The target is a DUF4177 domain-containing protein from Geodermatophilaceae, possibly a single domain of it.

Target sequence: MPAPARAPGLGGLGWATGYRLGVPTWEYASVITANDAESQRAGVSVKLPGGQSERQQGDTSSVLNRLGSEGWELVSYHSSGAGTWGFEQFWLKRQSGS

Starting nanobody, numbered sequentially rather than by an antibody scheme: EVQLVESGGGLVQPGGSLRLSCAASGSIVDVFAMAWYRQAPGKGRELVAGILDSDRTNYADSVKGRFTISRDNAKNTLYLQMNSLRPEDTAVYYCAFLASSPGSPGFTFYWGQGTLVTVSS

In silico complex, binder last:
């Protein structure tokens, strides 16, 4: 049976001097939906950084998948409402330029 | 800070009418939905009527045909026309906006302090 190999050292990595640190920054978006008892779905809207909210075509899954293809990651979900209306809010983030 | 102020409540006889108003002040960027809720003594808060940014409306079954929700062109003022009032409509009426403020990526419910409507024979 061969003996376990030693883990390689950190030789060859140029991190001790001269490296620079990038601090990630994040931007956030939200998707809000409303459903009512009569229509099953009353709307889906997206609010992107720096913009007004915009109503979207399609269901919630297709909106979230489109945002995912643009680099957005879902990070939180909330639901609220009373009576015949339900509201859902999805919070997403993506790394902004560094 | 965003503040909602209701007005137009009062004492009215059965069969009477009232018009409630709700004015928003402060920095609201986007309004997704506006609604009137009510809470009778000893009961939970219930949706009375709602209106989305598309102008689609929804009403509790108990008020359909009697109450009308609307908003003006400023879209930061909400109204409830209440006709054919009944004693069971007695409650504190609250307006609510599901809206965002500057710098916020999301939407929050903002609530007014309420206005009392008493329907008494």
């Amino acid at each position: 049976m061969p003996a376990p190999a030693r883990a390689p050292g950190l030789g060859g990595l140029g991190w001790a001097t001269g490296y620079r640190l990038g601090v990630p920054t994040w931007e956030y978006a939200s998707v809000i939906t409303a459903n009512d008892a009569e229509s099953q779905r009353a709307g889906v809207s997206v609010k992107l950084p720096g913009g007004q909210s915009e109503r979207q075509q399609g269901d919630t899954s297709s909106v979230l998948n489109r945002l995912g293809s643009e680099g957005w990651e879902l990070v939180s979900y909330h639901s609220s409402g009373a009576g015949t209306w339900g509201f859902e809010q999805f919070w997403l983030k993506r790394q902004s330029g560094s | 800070e965003v503040q909602l102020v209701e007005s137009g409540g009062g004492l009215v006889q059965p069969g009477g009418s009232l018009r409630l108003s709700c004015a928003a002040s402060g920095s609201i960027v986007d309004v997704f939905a506006m609604a009137w809720y009510r809470q009778a003594p000893g009961k939970g808060r219930e949706l009375v009527a709602g209106i989305l940014d598309s102008d689609r409306t929804n009403y509790a079954d108990s008020v359909k045909g009697r109450f009308t929700i609307s908003r003006d062109n400023a879209k930061n003022t909400l109204y409830l026309q209440m006709n054919s009032l009944r004693p069971e409509d007695t409650a504190v009426y609250y307006c609510a906006f599901l809206a965002s403020s500057p710098g916020s990526p999301g939407f929050t419910f903002y609530w007014g302090q309420g206005t009392l409507v008493t329907v008494s024979s």

All structures and outcomes here come from predictions of the interface, not from measurements.

What happens when the binder's CDR2 takes the mutation D53→Y? Predicted binding is essentially unchanged. The aspartate forms a salt bridge with target R55, whereas the tyrosine lies against R55 and G43. New contacts also appear from binder V31 to the target's R55 and from binder F32 to its V44. These gains may offset the lost charge pair. The starting design remains the running best.

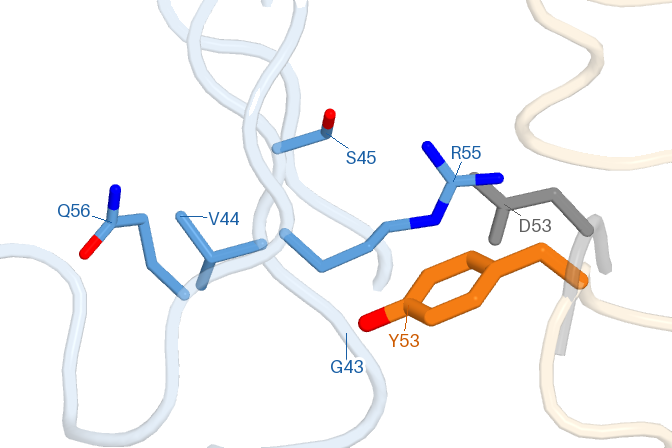
D53→Y near target G43, V44 and R55, with the old side chain gray, the new one orange and target residues blue. The close-ups each come from a single predicted structure, whose polar contacts are dashed; a bond that most other predictions lack is treated as absent in the text.

How does a candidate with L52→Y and S54→Y, both in CDR2, compare? The calculation rates it about level with the running best, which stays. At position 52, tyrosine keeps leucine's contacts with target A34 and W85 but loses A42 and F87. Y54 rests against target R55, which the serine only grazes, while binder R56 comes close to the like-charged target R41. Gains and losses may cancel.

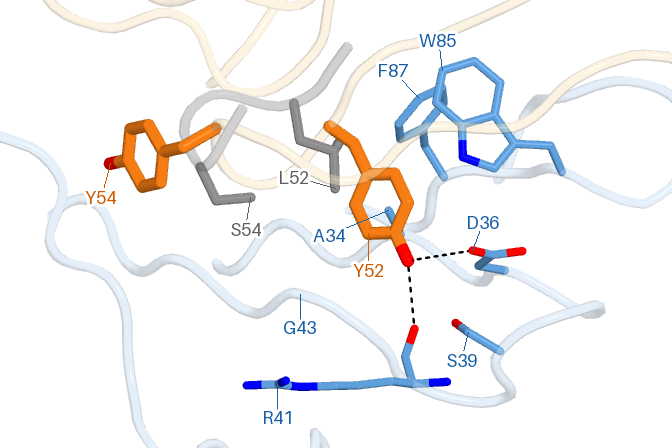
L52→Y and S54→Y with target A34, R41, W85 and F87.

What about S54→A in CDR2 together with G106→P in CDR3? This candidate is strongly disfavored by the calculation and is dropped. Both original residues are marginal to the interface, S54 near target R55 and G106 near target S30, Q89 and W91. The variant has no reliable docked structure, so contacts cannot explain the result. Proline may forbid a loop shape that glycine allows, but neither mutation is tested alone.

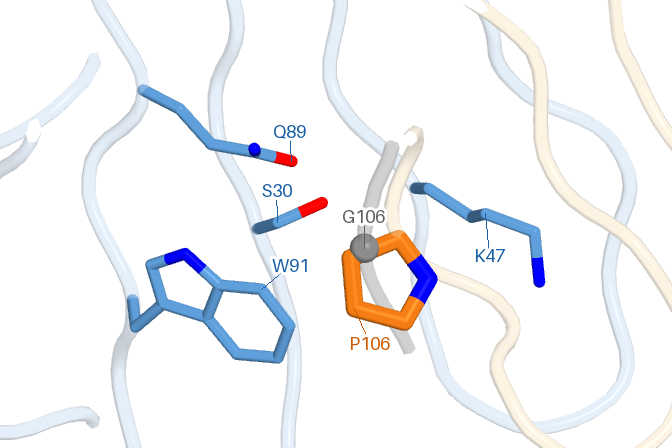
G106→P, laid onto the earlier design's pose, near target S30, Q89 and W91.

What does P105→V do in CDR3? It is predicted to improve binding. Valine preserves proline's backbone hydrogen bond to target S30 and its contact with W91, and also reaches Y28 and A29. Its branched, nonpolar side chain plausibly fits this aromatic patch on the target's strands more fully. Binder D30 gains a salt bridge with target K47 as well. This candidate becomes the running best.

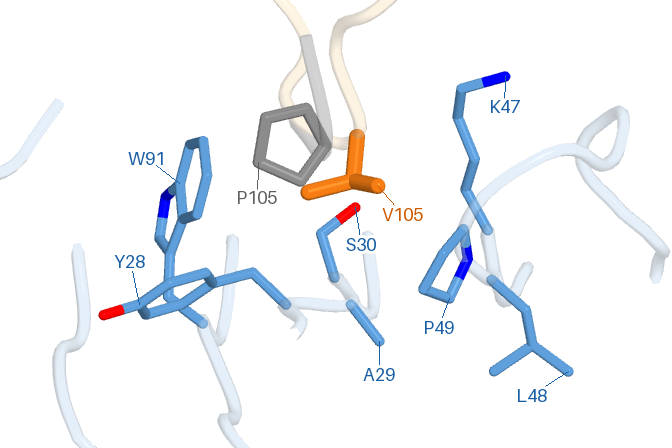
P105→V with target Y28, A29, S30 and W91.

How do F32→L in CDR1 and R56→L in CDR2 fare together? Predicted binding is sharply reduced, and neither is kept. In the running best, F32 nestles among target I32, T33, A34, S45 and F87. Binder R56 forms a salt bridge with target D36, hydrogen-bonds to S39 and touches A42. The variant cannot be placed with confidence. Leucine offers neither the broad ring nor the charge, and either loss could be responsible.

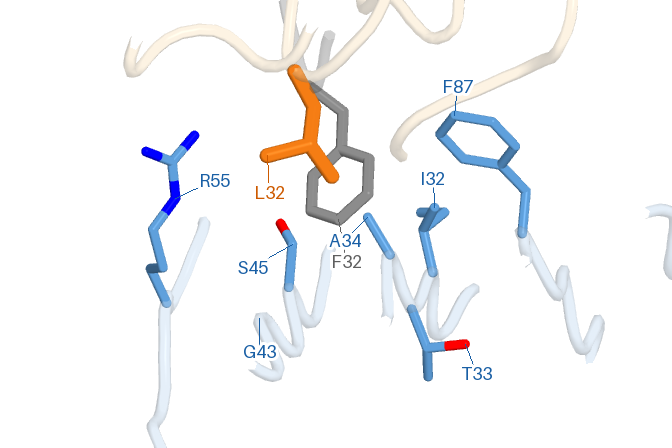
F32→L with target I32, T33, A34, S45 and F87.

What if two CDR3 phenylalanines change, through F107→L and F109→L? The candidate underperforms badly in silico and is set aside. F107 lies against target I32, K47 and Q89, with a backbone hydrogen bond to Q89, and F109 touches target F87. No dependable binding geometry emerges for the leucines. Aromatic bulk probably matters at one or both positions.

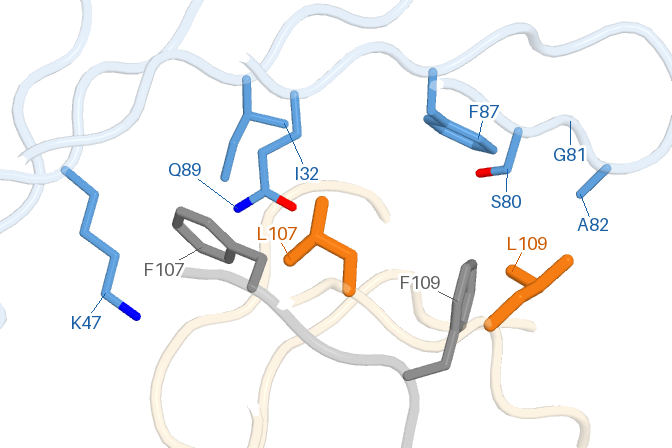
F107→L and F109→L with target I32, K47, F87 and Q89.

What comes of combining D53→Y in CDR2 with F107→W in CDR3? The pair is favored by the calculation, and both mutations enter the running best. Tryptophan retains phenylalanine's contacts and extends across target S30, V31, S45 and V46. Y53 trades aspartate's salt bridge and backbone hydrogen bond to target R55 for contact with R55 and G43, plus a hydrogen bond to the V44 backbone.

Binder D30 leaves target K47, Q52 and S53 to pair with R55, while the backbones of binder S101 and S104 hydrogen-bond to K47. Since D53→Y makes little difference in the starting design, the larger ring at 107 is the likelier source of the gain, though it is never tested alone.

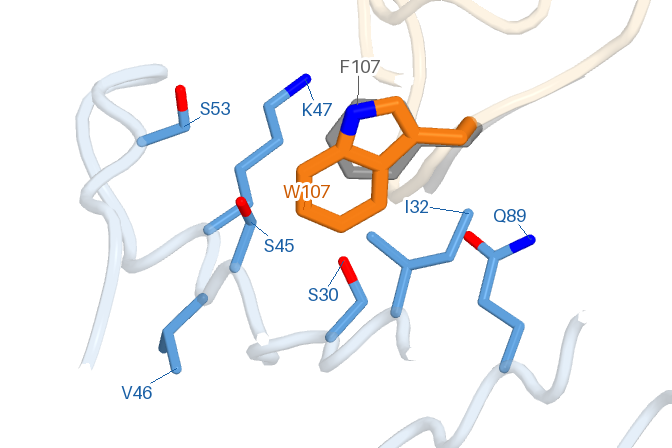
F107→W with target S30, I32, S45, V46, K47 and Q89.

What is the effect of V29→D and A33→M, both in CDR1? Predicted binding is improved. Valine only skims target G51 and S53, whereas aspartate forms a salt bridge with K47, touches Q52 and hydrogen-bonds to both the side chain and backbone of S53. A small acid seems well matched to this polar, positively charged spot. Methionine keeps alanine's contact with target F87 and is long enough to reach W85. The comparison cannot divide the credit, and both mutations join the running best.

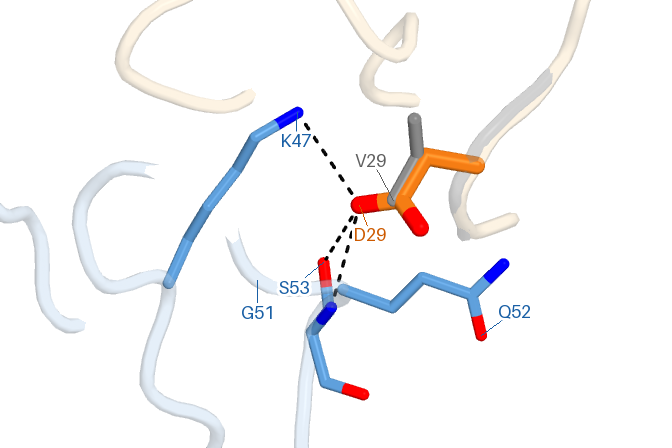
V29→D with target K47, G51, Q52 and S53.

Where does M33→V in CDR1 lead? It is predicted to impair binding, so methionine stays. Valine still meets target F87 but, like alanine, falls short of W85. Binder L52 also loses target F87, and binder D29 loses its bond to the target's S53 backbone. Nonpolar character alone seems insufficient here without the length to span both rings.

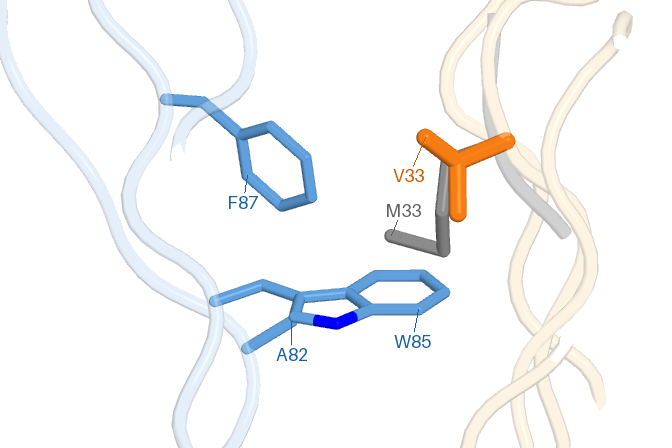
M33→V with target A82, W85 and F87.

What does D55→G change in CDR2? The calculation shows no clear preference. Neither residue makes a lasting contact with the target, which probably explains why removing the charge matters so little. The running best keeps D55.

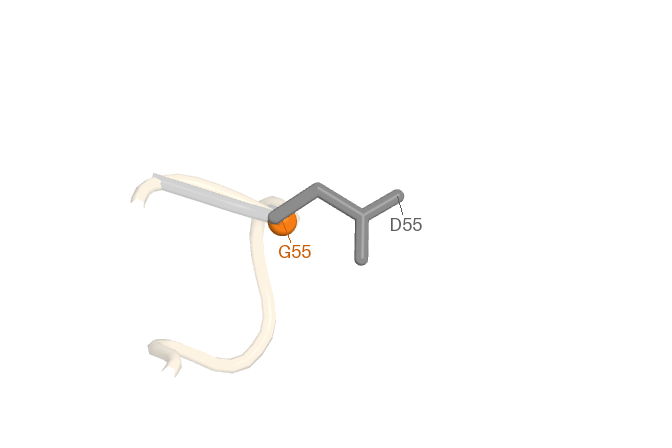
D55→G, with no target residue close enough to be drawn.

And if D55→G is accompanied by N58→W, also in CDR2? Predicted binding is about the same, and neither mutation is adopted. Position 55 again sits clear of the target. Tryptophan keeps asparagine's hydrogen bond to target T84 and its contact with W85, but exchanges a hydrogen bond to the A82 backbone for contact with G83. As D55→G alone is neutral, this looks like an even trade.

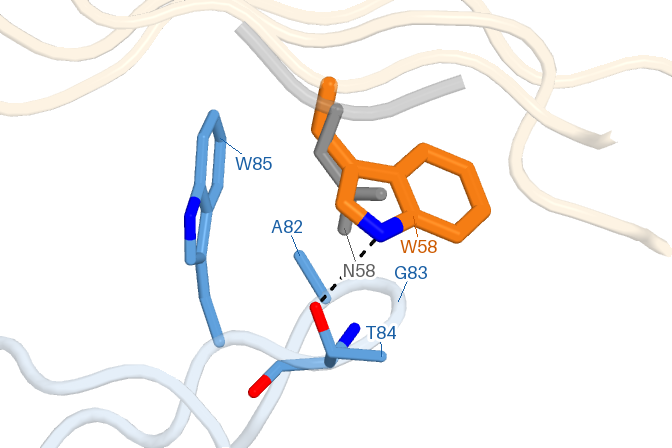
N58→W with target A82, G83, T84 and W85.

How does M34→S in CDR1 perform? It roughly matches the running best in silico and is not carried forward. Unlike its neighbor M33, binder residue 34 has no consistent contact with the target, as either methionine or serine. It usually points into a nanobody's core, so a neutral interface result says little about folding.

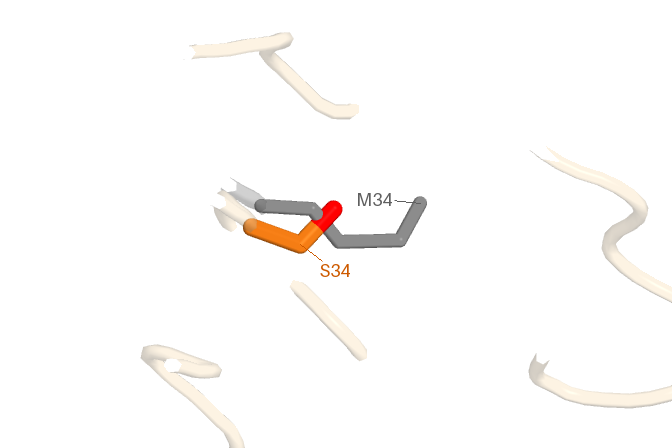
M34→S, with no target residue near enough to appear.

What follows from D29→K in CDR1? Predicted binding is reduced, and aspartate is retained. The salt bridge to target K47, the contact with Q52 and the hydrogen bonds to S53 all disappear, leaving lysine just brushing G51. Binder W107 loses target S53 too, and new contacts elsewhere evidently do not compensate. Placing a positive charge near target K47 may add to the cost.

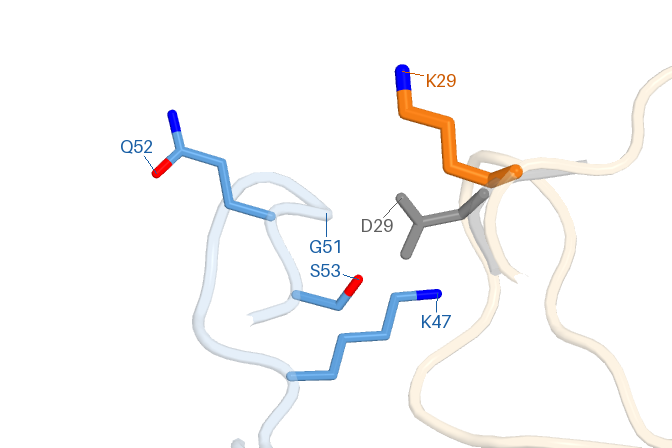
D29→K with target K47, G51, Q52 and S53.

What about an uncharged residue there, with D29→L? The calculation disfavors it, leaving D29 in place. Leucine rests against target G51 but cannot make aspartate's salt bridge or side-chain hydrogen bonds, and binder W107 again loses target S53. Because a neutral side chain also falls behind, the missing polar interactions explain both results better than repulsion alone.

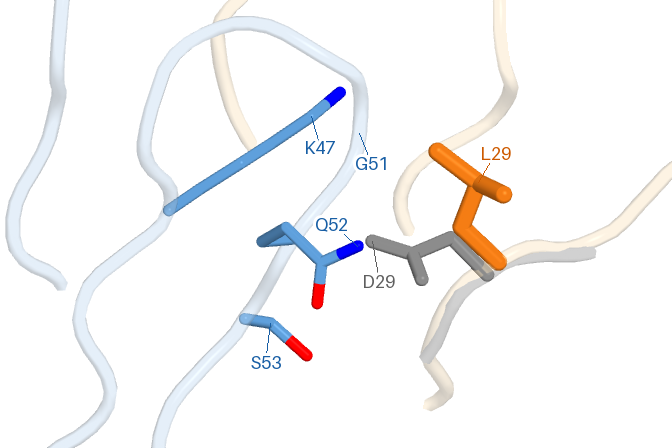
D29→L with target K47, G51, Q52 and S53.

How does the design respond to L52→I in CDR2 with G106→L in CDR3? This candidate underperforms in silico and is not kept. Isoleucine holds on to target W85 but swaps F87 for A42. L106 settles against target W91, which glycine scarcely reaches, while binder V105 loses W91 and binder W107 loses target S30 and V46. Several hydrogen bonds appear elsewhere. The added bulk at 106 may displace its neighbors, although L52→I could also contribute.

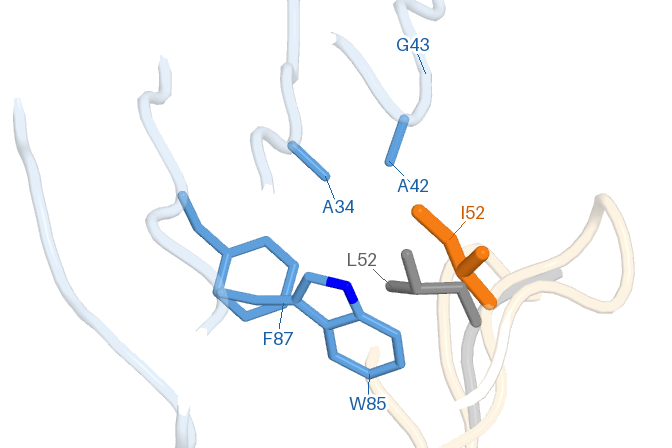
L52→I with target A34, A42, W85 and F87.

What do D29→E in CDR1 and G50→W in CDR2 do together? They are predicted to impair binding severely, so the running best stands. Glutamate keeps the salt bridge to target K47 but not aspartate's contacts with Q52 and S53. Tryptophan presses against target D36 and W85, where glycine has only a slight contact with W85. Meanwhile binder M33, L52 and N58 lose target W85, F87 and T84, respectively. Crowding by the ring and poorer fit of the longer acid are both plausible causes.

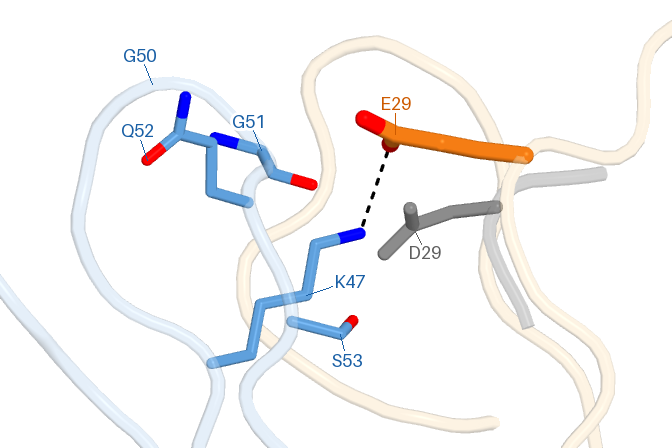
D29→E with target K47, Q52 and S53.

How do Y53→E in CDR2 and L98→I in CDR3 turn out? The calculation strongly disfavors the pair, and both are discarded. Glutamate stays against target R55 and adds a salt bridge to it, while isoleucine touches target I32 and F87 just as leucine does. However, binder D30 loses its own salt bridge to R55, D29 its bond to the target's S53 backbone, and L52 its contact with F87. The two acids may compete for one arginine, but the contacts do not fully explain so large a drop or show which mutation causes it.

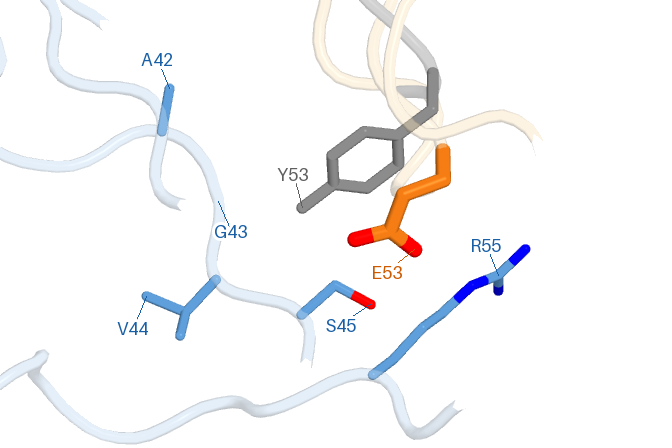
Y53→E with target G43, V44 and R55.

What does L52→K bring to CDR2? Predicted binding is reduced, and leucine stays. Lysine keeps target W85, adds A34, forms a salt bridge with E38 and hydrogen-bonds to the backbones of T84 and G86. It gives up F87, and binder N58 loses its hydrogen bond to target T84. The earlier tyrosine candidate also lacks the F87 contact yet holds level, so the cost may lie more in partly burying a charge beside this aromatic patch.

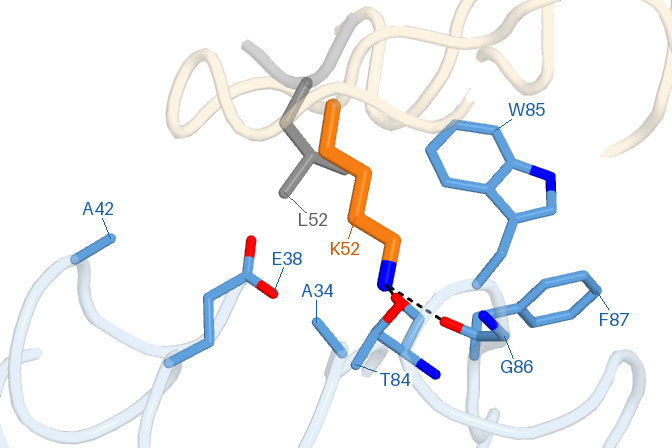
L52→K with target A34, E38, T84, W85, G86 and F87.

The best design overall carries V29→D, A33→M, D53→Y, P105→V and F107→W. It far outperforms the starting nanobody in silico, although confidence in its predicted interface is only moderate.

Final sequence: EVQLVESGGGLVQPGGSLRLSCAASGSIDDVFMMAWYRQAPGKGRELVAGILYSDRTNYADSVKGRFTISRDNAKNTLYLQMNSLRPEDTAVYYCAFLASSPGSVGWTFYWGQGTLVTVSS

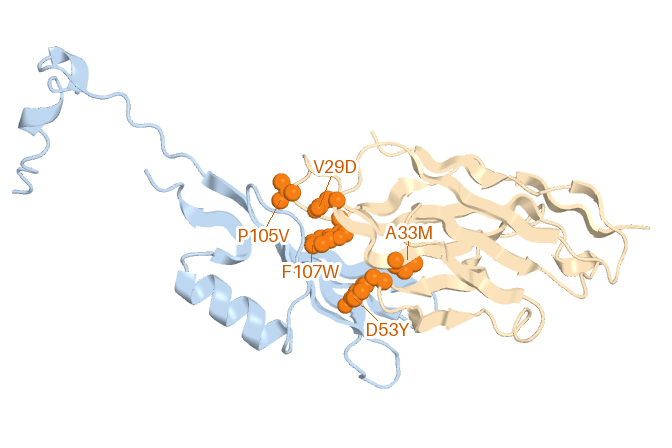
The final complex, with the target pale blue, the binder pale orange and side chains that differ from the start as orange spheres.

For this target, the predictions favor nonpolar and aromatic side chains across the exposed strands. Binder F32 and L98 cover target I32 and F87, a long M33 and an uncharged L52 meet W85 and F87, and V105 fits against Y28 and W91. A large aromatic at binder position 107 spans the surface from target S30 and I32 to K47 and Q89.

Around that center, the predictions favor well-placed polar partners, above all aspartate at binder position 29 for target K47 and S53. In the final model, binder D30 pairs with target R55 while Y53 lies against it, R56 pairs with target D36, and N58 hydrogen-bonds to the target's A82 and T84. Binder positions 34 and 55 matter little to the predicted interface, and 58 accepts tryptophan.

The substitutions to avoid, by these calculations, are lysine or leucine at 29, valine at 33 and lysine at 52. Paired mutations also suggest caution, less conclusively, about shrinking the aromatics at 32, 107 and 109, replacing the glycines at 50 and 106, or putting glutamate at 53. An added salt bridge does not by itself improve predicted binding, particularly when neighboring residues lose their contacts.